# Substitutions in an antibody Fv against a YheU family protein

The target was a YheU family protein from Catenulispora: MDRVDLEALVVRLVDQVQRDGYAVEYEVEDPASLRELLRHEARHRGIRIQTGTVTADERAVWVYRPAEGESPRTSEEAE

The starting Fv had these heavy and light variable domains: VH: QVQLVQSGAEVKKPGASVKVSCKASGYDIPSLVIHWVRQAPGQGLEWMGYIFPAKSSTKYNEKFRGKATMTSDTSASTAYMELSSLRSDDTAVYYCARPQVRNYSFDYWGQGTTVTVSS VL: DIVMTQSPSTLSASVGDRVTITCKASQDINNYLAWYQQKPGKAPKLLISDTSTLQSGVPSRFSGSGSGTEFTLTISSLQPDDFATYFCQQHKKTPLTFGQGTKLEIK

The two are predicted to dock like this:
């Protein structure tokens, strides 16, 4: 995936997270790069997110917007 | 409140096909991932695969490659699974299930659809 | 594929008993293990994920422990509602796989 396509994906995923509270993208070529870009875009917009991969599906990237005051209280903590 | 509601029971003859539906509510379908799990009589649970409707991405358990076809209709918030060339050993309850956000354990399940294949 | 093996296959117990069900994985699954309860004619209900994380609304008498290849589900004081079949499931890698089940019956 070239840089322009990756940037567009990041925008769509963060838009979706703001709308729906979470998003998941499948068949991600470089999950680490996508997660870094998602964090960067979230900071640019002034929103808090958590992101990670699904252990059983390392190319599945999830993004989650915690509710106000919600913090990781379970062993399923995201990075 | 999340609900997954499946289509009703089906009785089929060998060689036929069947299409099971799973309608999600209380949940935006573009963010939905639906997994399918079967339970044959006297057997445990078997993971069949998943569909991600927003991208039309699928992943199949290799055991069910060519047997199951997963599709979706995002405008109807509905996932489908079609079973082709039915045989008597396809007799089972078929569940749709939602994974948790961060892992593939399933916190919501449809009520199940019984498919009976008999001659 | 990771094979999940439960023991015992059937367990008879009385209300108030402490019950332990064991699940073994054919390879290391770290802590990526879930437990489900299933009653006849009903879908499975998630009790525990990540070995020991109790799901919302699940009574505290349920607990999970283990790591690597051996895991246990414990019910500290059996209640009438707990008579059901229990399944473990690994969620470390696809294909996701389940144990064959443990039927917990009233004695």
């Amino acid at each position: 995936m070239d840089r322009v396509d990756l940037e567009a994906l990041v925008v769509r995923l963060v838009d979706q997270v703001q709308r729906d509270g979470y998003a998941v993208e499948y068949e991600v070529e470089d999950p680490a790069s996508l997660r870094e870009l998602l964090r960067h875009e979230a900071r640019h917009r002034g929103i808090r997110i958590q992101t990670g991969t699904v252990t059983a599906d390392e190319r599945a990237v999830w993004v989650y917007r915690p509710a106000e005051g919600e913090s990781p209280r379970t062993s399923e903590e995201a990075e | 409140q999340v609900q997954l509601v499946q289509s009703g029971a089906e009785v089929k003859k060998p060689g036929a096909s069947v299409k099971v539906s799973c309608k999600a509510s209380g949940y935006d379908i573009p963010s939905l991932v639906i997994h399918w799990v079967r339970q044959a009589p006297g057997q445990g649970l078997e993971w069949m695969g998943y569909i991600f409707p927003a991208k039309s991405s699928t992943k199949y358990n290799e055991k069910f490659r060519g047997k199951a076809t997963m599709t979706s209709d995002t405008s109807a918030s509905t996932a489908y699974m079609e079973l082709s060339s039915l045989r008597s050993d396809d007799t089972a309850v078929y569940y749709c299930a939602r994974p948790q956000v961060r892992n593939y354990s399933f916190d919501y399940w449809g009520q199940g659809t019984t498919v009976t294949v008999s001659s | 594929d990771i094979v999940m093996t439960q023991s015992p296959s059937t367990l008879s117990a009385s209300v108030g008993d402490r019950v332990t069900i064991t699940c073994k994985a054919s390879q290391d699954i770290n802590n990526y293990l879930a437990w489900y309860q299933q009653k006849p004619g009903k879908a499975p209900k998630l009790l525990i994920s990540d070995t020991s994380t109790l799901q919302s609304g699940v009574p505290s008498r349920f607990s999970g422990s283990g790591s690597g290849t051996e895991f246990t589900l414990t019910i500290s004081s059996l209640q009438p509602d707990d008579f059901a079949t229990y399944f473990c499931q690994q969620h470390k890698k696809t294909p996701l796989t389940f144990g064959q089940g443990t039927k917990l019956e009233i004695k």

The site lay largely on the target's strands, including Y22, V24, E25, Y26 and W62, along with helical Q16, loop residue E27 and the loop from V54 to D57. The heavy chain made most of the contacts, while the light chain reached target T55 and A56. Numbering is sequential along each chain and follows no antibody scheme.

All structures and binding outcomes here were computed, not measured. Each variant was ranked against the parent sequence, meaning the best design up to that point.

## Trial 1: heavy F52N

Heavy F52, in CDR-H2, lay against target E25 and Y26. With asparagine there, predicted binding was much stronger, and the variant became the parent sequence.

N52 hydrogen-bonded to target E27 and the pose shifted, bringing heavy V101 against target V24 and heavy R102 against Y64, although hydrogen bonds to target Q16 and D57 were lost. A small amide probably suited this acidic edge better than a phenyl ring.

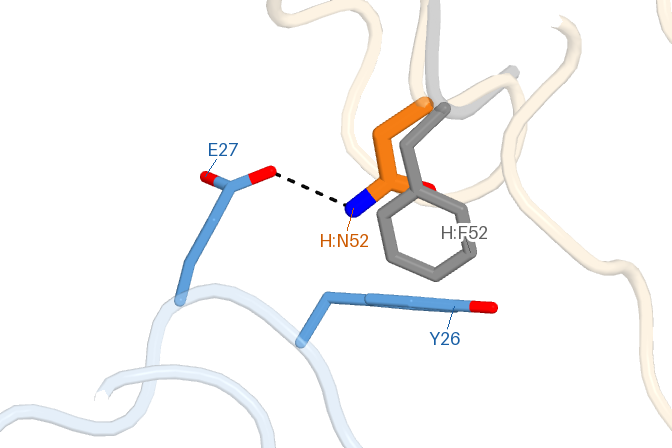
Heavy F52N with target Y26 and E27, the old binder laid onto the new pose, showing the old side chain in gray, the new in orange and target residues in blue. Throughout, dashed lines are the polar contacts of just the one model drawn; the text goes by what most predictions agree on, which may be fewer bonds.

## Trial 2: heavy N52Y

Tyrosine replaced heavy N52, the hydrogen-bond partner of target E27. The calculation disfavored it, so asparagine stayed.

Y52 bonded to target E25 instead and leaned on Y26, while heavy R102 left target Y64. Both aromatic residues had ranked below asparagine, suggesting that a ring fitted poorly here even with a hydroxyl.

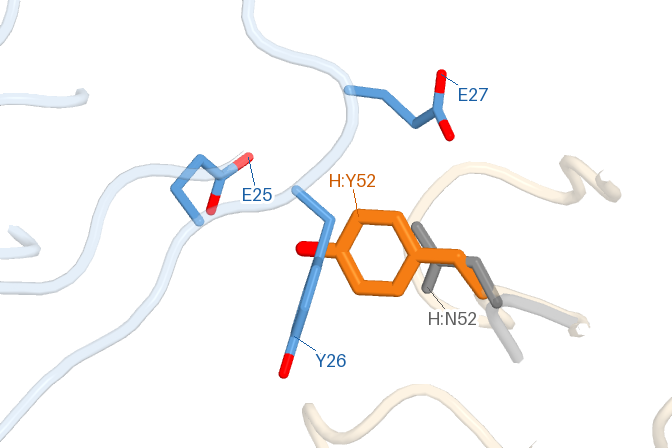
Heavy N52Y beside target E25, Y26 and E27.

## Trial 3: heavy S57P and N103R

Heavy S57 in CDR-H2 hydrogen-bonded to target E27, and heavy N103 in CDR-H3 grazed target V54. Changing them to proline and arginine made predicted binding much weaker, and neither was kept.

P57 only brushed E27. R103 gained a hydrogen bond to target T55 and a salt bridge to E77, but heavy V101 and Y104 lost some packing. Proline may have strained its loop, or arginine may have displaced its neighbors; the trial could not separate the two.

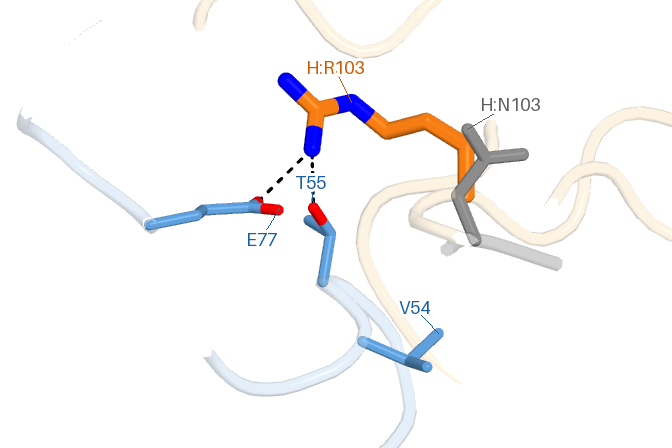
Heavy N103R with target V54, T55 and E77.

## Trial 4: heavy V33A and N103H

Alanine replaced heavy V33, which rested on target Y26 from CDR-H1, and histidine replaced heavy N103 near target V54. Predicted binding was about the same, and the parent sequence stood.

In a shifted pose, A33 still met Y26 and made a backbone hydrogen bond with it, while H103 stayed peripheral. New contacts with target Y22 may have offset losses that included the bond between heavy N52 and target E27.

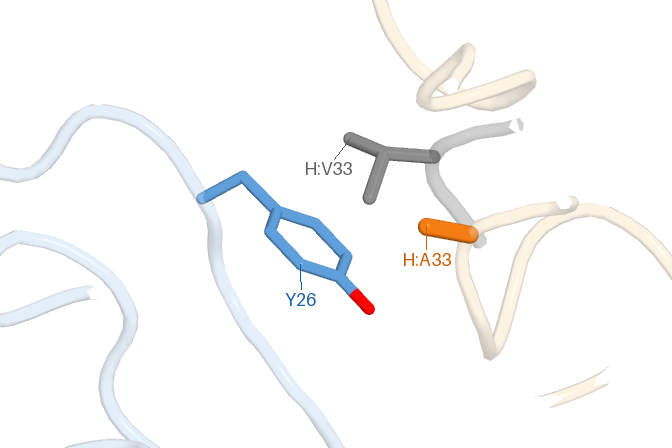
Heavy V33A next to target Y26.

## Trial 5: heavy V101M and N103V

In CDR-H3, heavy V101 sat against target Y22 and V24, and N103 skimmed target V54. The calculation was indifferent to methionine and valine at these positions, and they were not carried forward.

M101 kept the packing with Y22 but not V24, and V103 made only glancing contact. Heavy Y104 traded target Y26 and T55 for D57, apparently an even exchange.

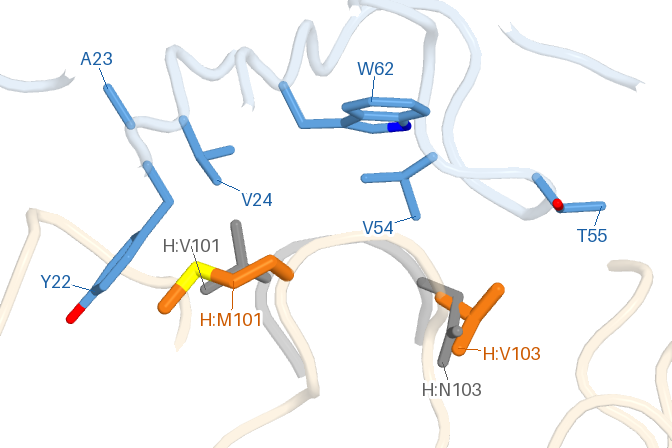
Heavy V101M and N103V among target Y22, V24, V54, T55 and W62.

## Trial 6: heavy I29V and light Y32N

Heavy I29 in CDR-H1 had no consistent target contact, and light Y32 in CDR-L1 just reached target A56. Substituting valine and asparagine was computed to be favorable, and both entered the parent sequence.

Neither new residue held a contact. Heavy Y104 also left target Y26, and light D50 lost its salt bridge to target R73. The contacts did not explain the gain, and neither substitution could be credited alone.

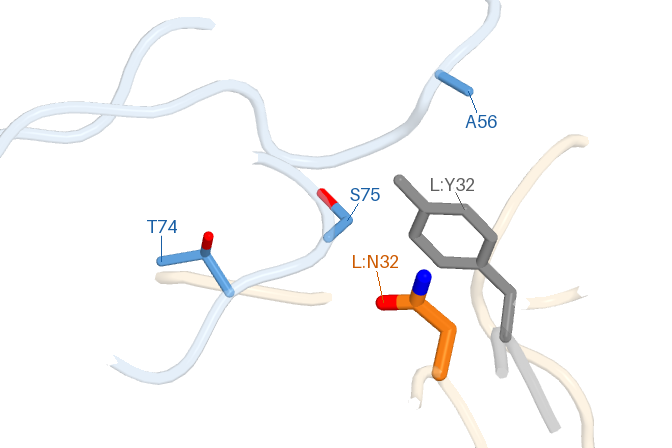
Light Y32N with target A56, T74 and S75.

## Trial 7: heavy V33T and light K93I

Threonine replaced heavy V33, which met target Y26 through packing and a backbone hydrogen bond. Isoleucine replaced light K93, a CDR-L3 residue without a regular target partner. Predicted binding hardly moved, and the parent sequence was retained.

T33 preserved both interactions, plausibly because threonine shares valine's branched shape. I93 only grazed target A56.

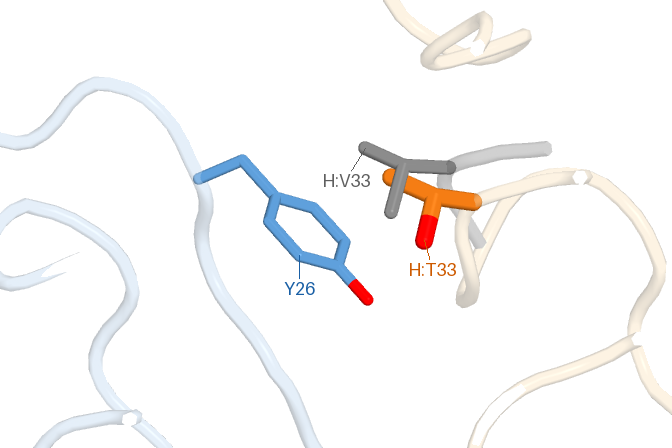
Heavy V33T beside target Y26.

## Trial 8: heavy S57G and light T53L

Heavy S57, bonded to target E27, became glycine, while light T53 in CDR-L2, with no lasting contact, became leucine. The pair was computed to be neutral and was not kept.

G57 and L53 lightly touched target E27 and R73, respectively, and heavy R102 left target Y64. The serine's hydrogen bond seemed dispensable, unless leucine compensated, so its loss alone probably did not explain trial 3.

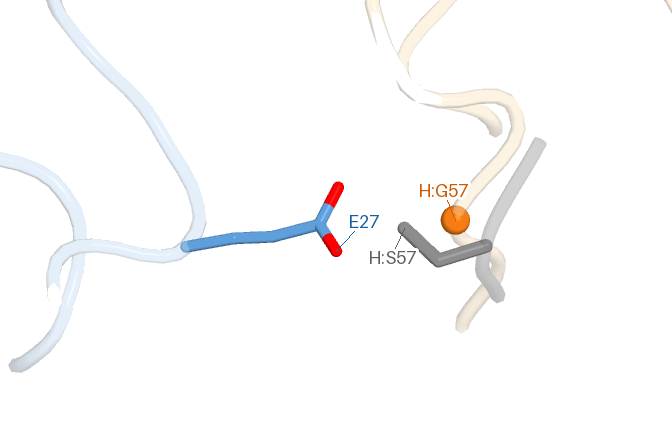
Heavy S57G near target E27.

## Trial 9: light T51A

Light T51 in CDR-L2 did not consistently engage the target. Alanine left predicted binding essentially unchanged, and threonine stayed.

A51 found no partner either. The salt bridge between light D50 and target R73 returned without evident benefit, suggesting that it mattered little.

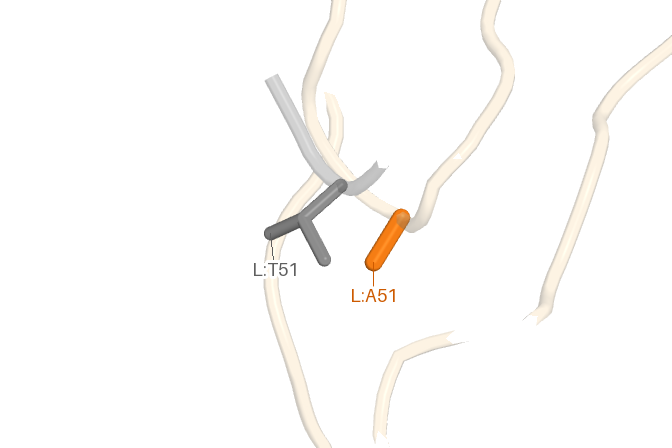
Light T51A, with no target residue close enough to draw.

## Trial 10: heavy Y50K and light K92S

Heavy Y50 in CDR-H2 had no stable contact in this parent sequence, while light K92 in CDR-L3 made a backbone-to-backbone hydrogen bond with target A56. Lysine and serine in their places were strongly disfavored by the calculation and were dropped.

S92 kept the backbone bond and K50 formed a salt bridge with target E58, but heavy V33 lost its backbone bond with target Y26. The tyrosine ring may have supported neighboring loops, though removing the light-chain lysine could also have contributed.

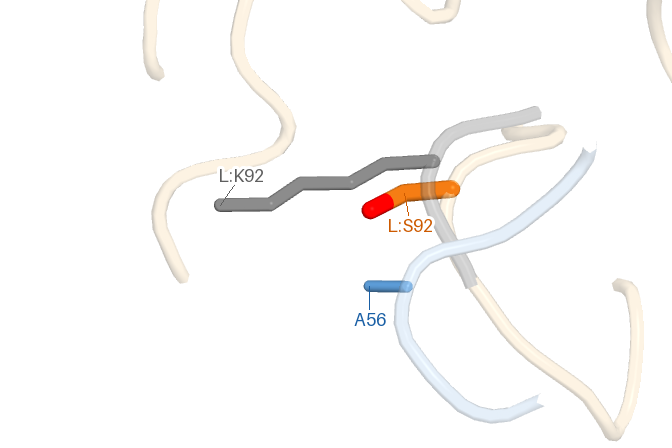
Light K92S alongside target A56.

## Trial 11: heavy P30T

Heavy P30 in CDR-H1 rested against target Q16. Predicted binding was stronger with threonine, which joined the parent sequence.

T30 made no persistent contact itself. However, heavy S31 gained a hydrogen bond to Q16, heavy L32 settled against target Y22, and light N32 met target T55. Releasing proline's backbone constraint probably let the neighboring residues seat better.

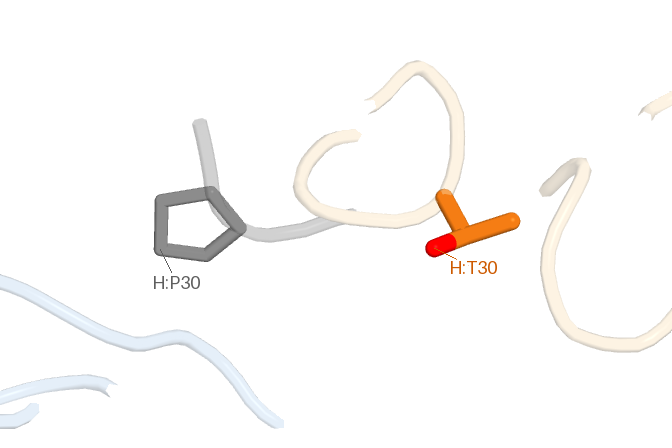
Heavy P30T, with the old binder laid onto the new pose and no target residue near enough to draw.

## Trial 12: heavy Y50F

In the new parent sequence, heavy Y50 hydrogen-bonded to target D57. The change to phenylalanine was computed to be unfavorable, and tyrosine remained.

F50 lay against target E58 without the bond to D57, and light N32 lost target T55. Since only the hydroxyl had been removed, its hydrogen bond was the likeliest source of the difference.

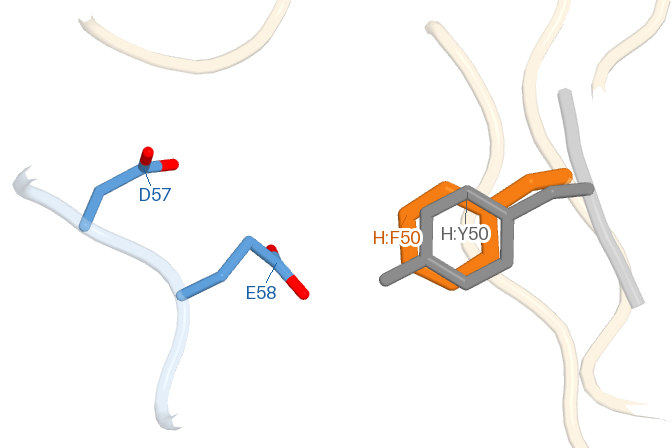
Heavy Y50F with target D57 and E58.

## Trial 13: heavy L32N and Y104W

Heavy L32 covered target Y22 and V24, while heavy Y104 in CDR-H3 lay against target V54 and D57 and hydrogen-bonded to the latter. Asparagine and tryptophan at these positions gave weaker predicted binding and were not adopted.

Heavy N32 bonded to target Y26, and W104 spread across target Y26, V54, A56 and D57 without a hydrogen bond. Heavy S31, V33 and Y50 also lost their bonds. Either the missing leucine packing or the bulkier indole could have been responsible.

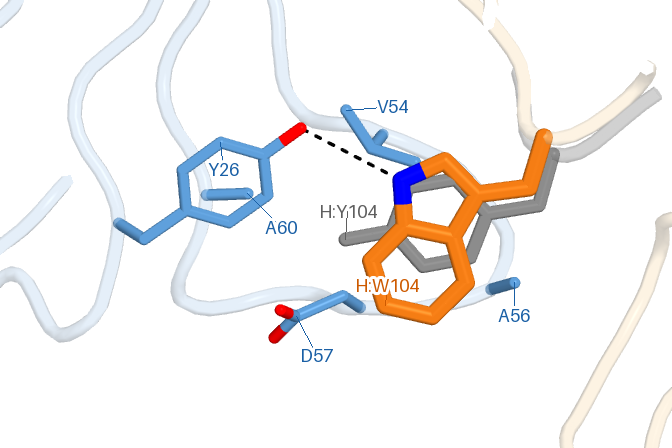
Heavy Y104W among target Y26, V54, A56, D57 and A60.

## Trial 14: heavy R102Y

Heavy R102 in CDR-H3 lay on target W62, close to the like charge of target R73. Tyrosine was disfavored by the calculation, so arginine stayed.

Y102 contacted target W62, Y64 and R73, but the pose shifted, and heavy S31 and L32 lost their hold on target Q16, Y22 and V24. Those losses apparently outweighed any relief of charge repulsion.

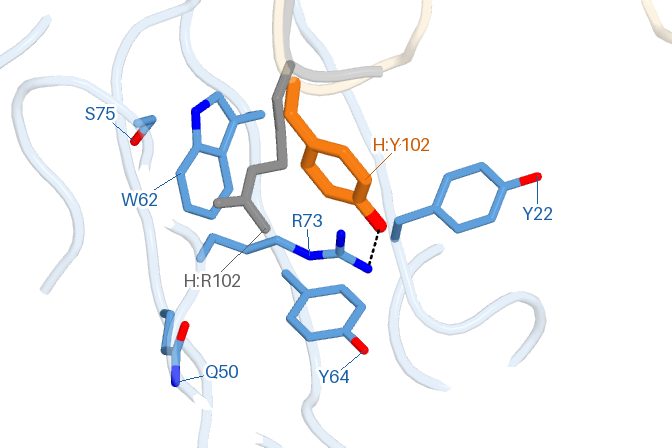
Heavy R102Y with target Y22, Q50, W62, Y64 and R73.

## Trial 15: heavy S57Y

Tyrosine took the place of heavy S57, which hydrogen-bonded to target E27. Predicted binding weakened, leaving the parent sequence as it was.

Y57 pressed against E27 without bonding, and heavy S31 switched its hydrogen bond from target Q16 to Y22. Because glycine had been tolerated, bulk seemed a likelier cause than the missing serine bond.

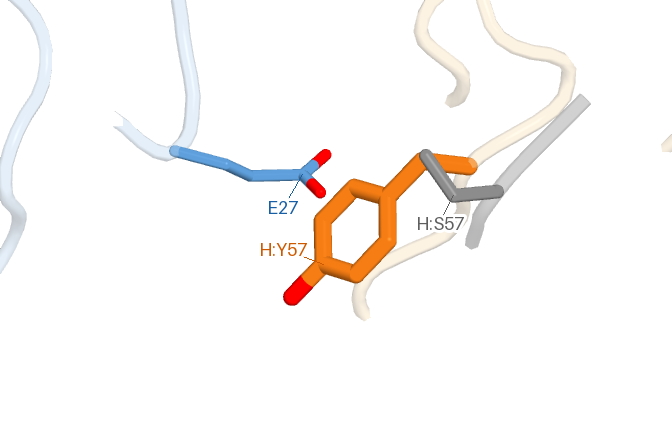
Heavy S57Y beside target E27.

## Trial 16: heavy N103I

Heavy N103, in marginal contact with target V54, became isoleucine. The calculation showed no real preference, and asparagine was retained.

I103 skimmed target V54 and T55, while light N32 lost its packing with T55. As with histidine and valine, the side chain probably engaged too little surface to matter.

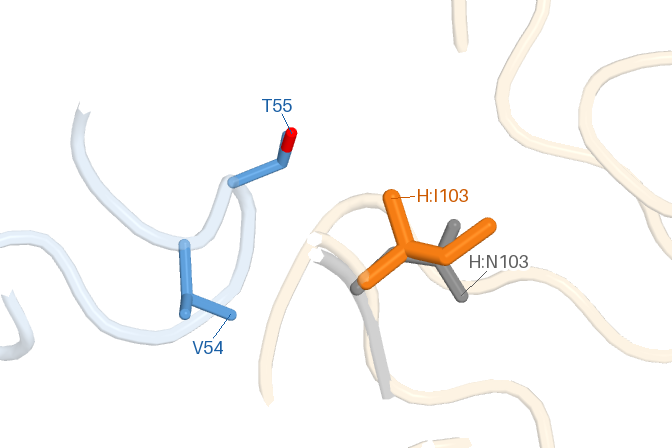
Heavy N103I near target V54 and T55.

## Trial 17: heavy L32Y and V33T

Heavy L32 sat on target Y22 and V24, and heavy V33 held target Y26 by packing and a backbone hydrogen bond. Substituting tyrosine and threonine was computed to be unfavorable, and neither was kept.

The pose shifted, heavy Y32 retained only V24, and T33 lost the backbone bond. The salt bridge from heavy K55 to target E25 also broke, as did hydrogen bonds to target Q16 and D57. V33T had been tolerated in trial 7, which cast suspicion on the larger ring, although L32Y was never tested alone.

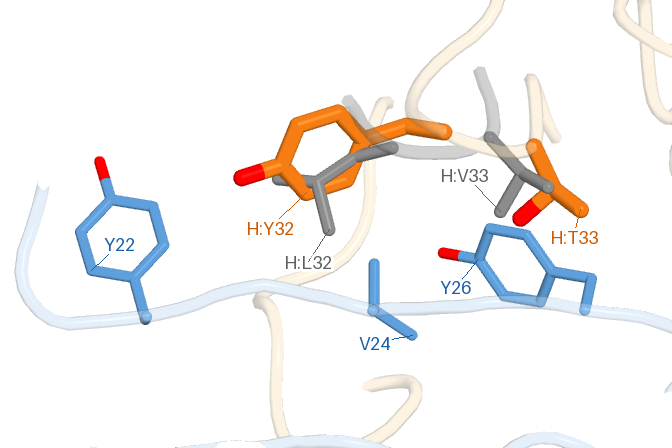
Heavy L32Y and V33T with target Y22, V24 and Y26.

## The best design and what this target wants

The highest-ranked design was the variant from trial 11: VH: QVQLVQSGAEVKKPGASVKVSCKASGYDVTSLVIHWVRQAPGQGLEWMGYINPAKSSTKYNEKFRGKATMTSDTSASTAYMELSSLRSDDTAVYYCARPQVRNYSFDYWGQGTTVTVSS VL: DIVMTQSPSTLSASVGDRVTITCKASQDINNNLAWYQQKPGKAPKLLISDTSTLQSGVPSRFSGSGSGTEFTLTISSLQPDDFATYFCQQHKKTPLTFGQGTKLEIK

It carried heavy I29V, P30T and F52N together with light Y32N. Its predicted binding was much stronger than that of the starting Fv, and its interface was modelled with confidence.

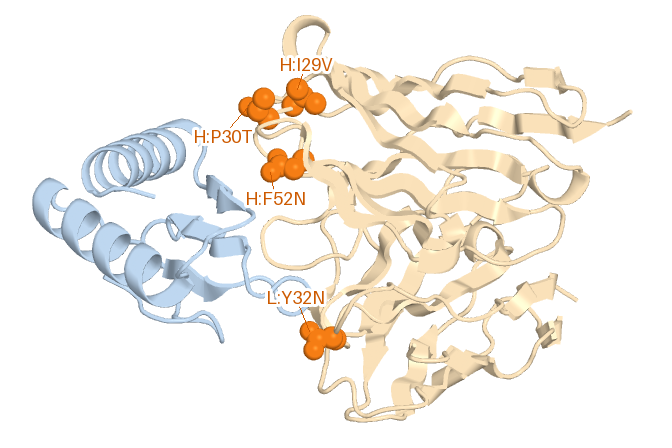
The final complex, with the target in pale blue, the binder in pale orange and side chains that differ from the start as orange spheres.

Along target E25 to E27, the predictions favored polar partners: a compact asparagine at heavy 52, lysine at heavy 55 to pair with E25, and a small residue at heavy 57. Target Y22, V24 and Y26 were covered by the modest aliphatic side chains of heavy L32, V33 and V101. Threonine was preferred to proline at heavy 30, beside the bond from heavy S31 to target Q16.

Around target D57, the favored design used the hydrogen-bonding tyrosines at heavy 50 and 104. Light N32 met target T55, and the backbone of light K92 bonded to target A56. Against target W62, arginine was preferred to tyrosine at heavy 102.

The predictions argued against aromatic rings at heavy 52, 57 and 102, and against removing the hydroxyl of heavy Y50. Heavy S57P with N103R, heavy Y50K with light K92S, and both pairs that replaced heavy L32 were disfavored as combinations. Heavy 33 and 103 tolerated several side chains without gain. Overall, the calculation favored keeping the loops seated together over adding a salt bridge or a larger ring at the expense of contacts elsewhere.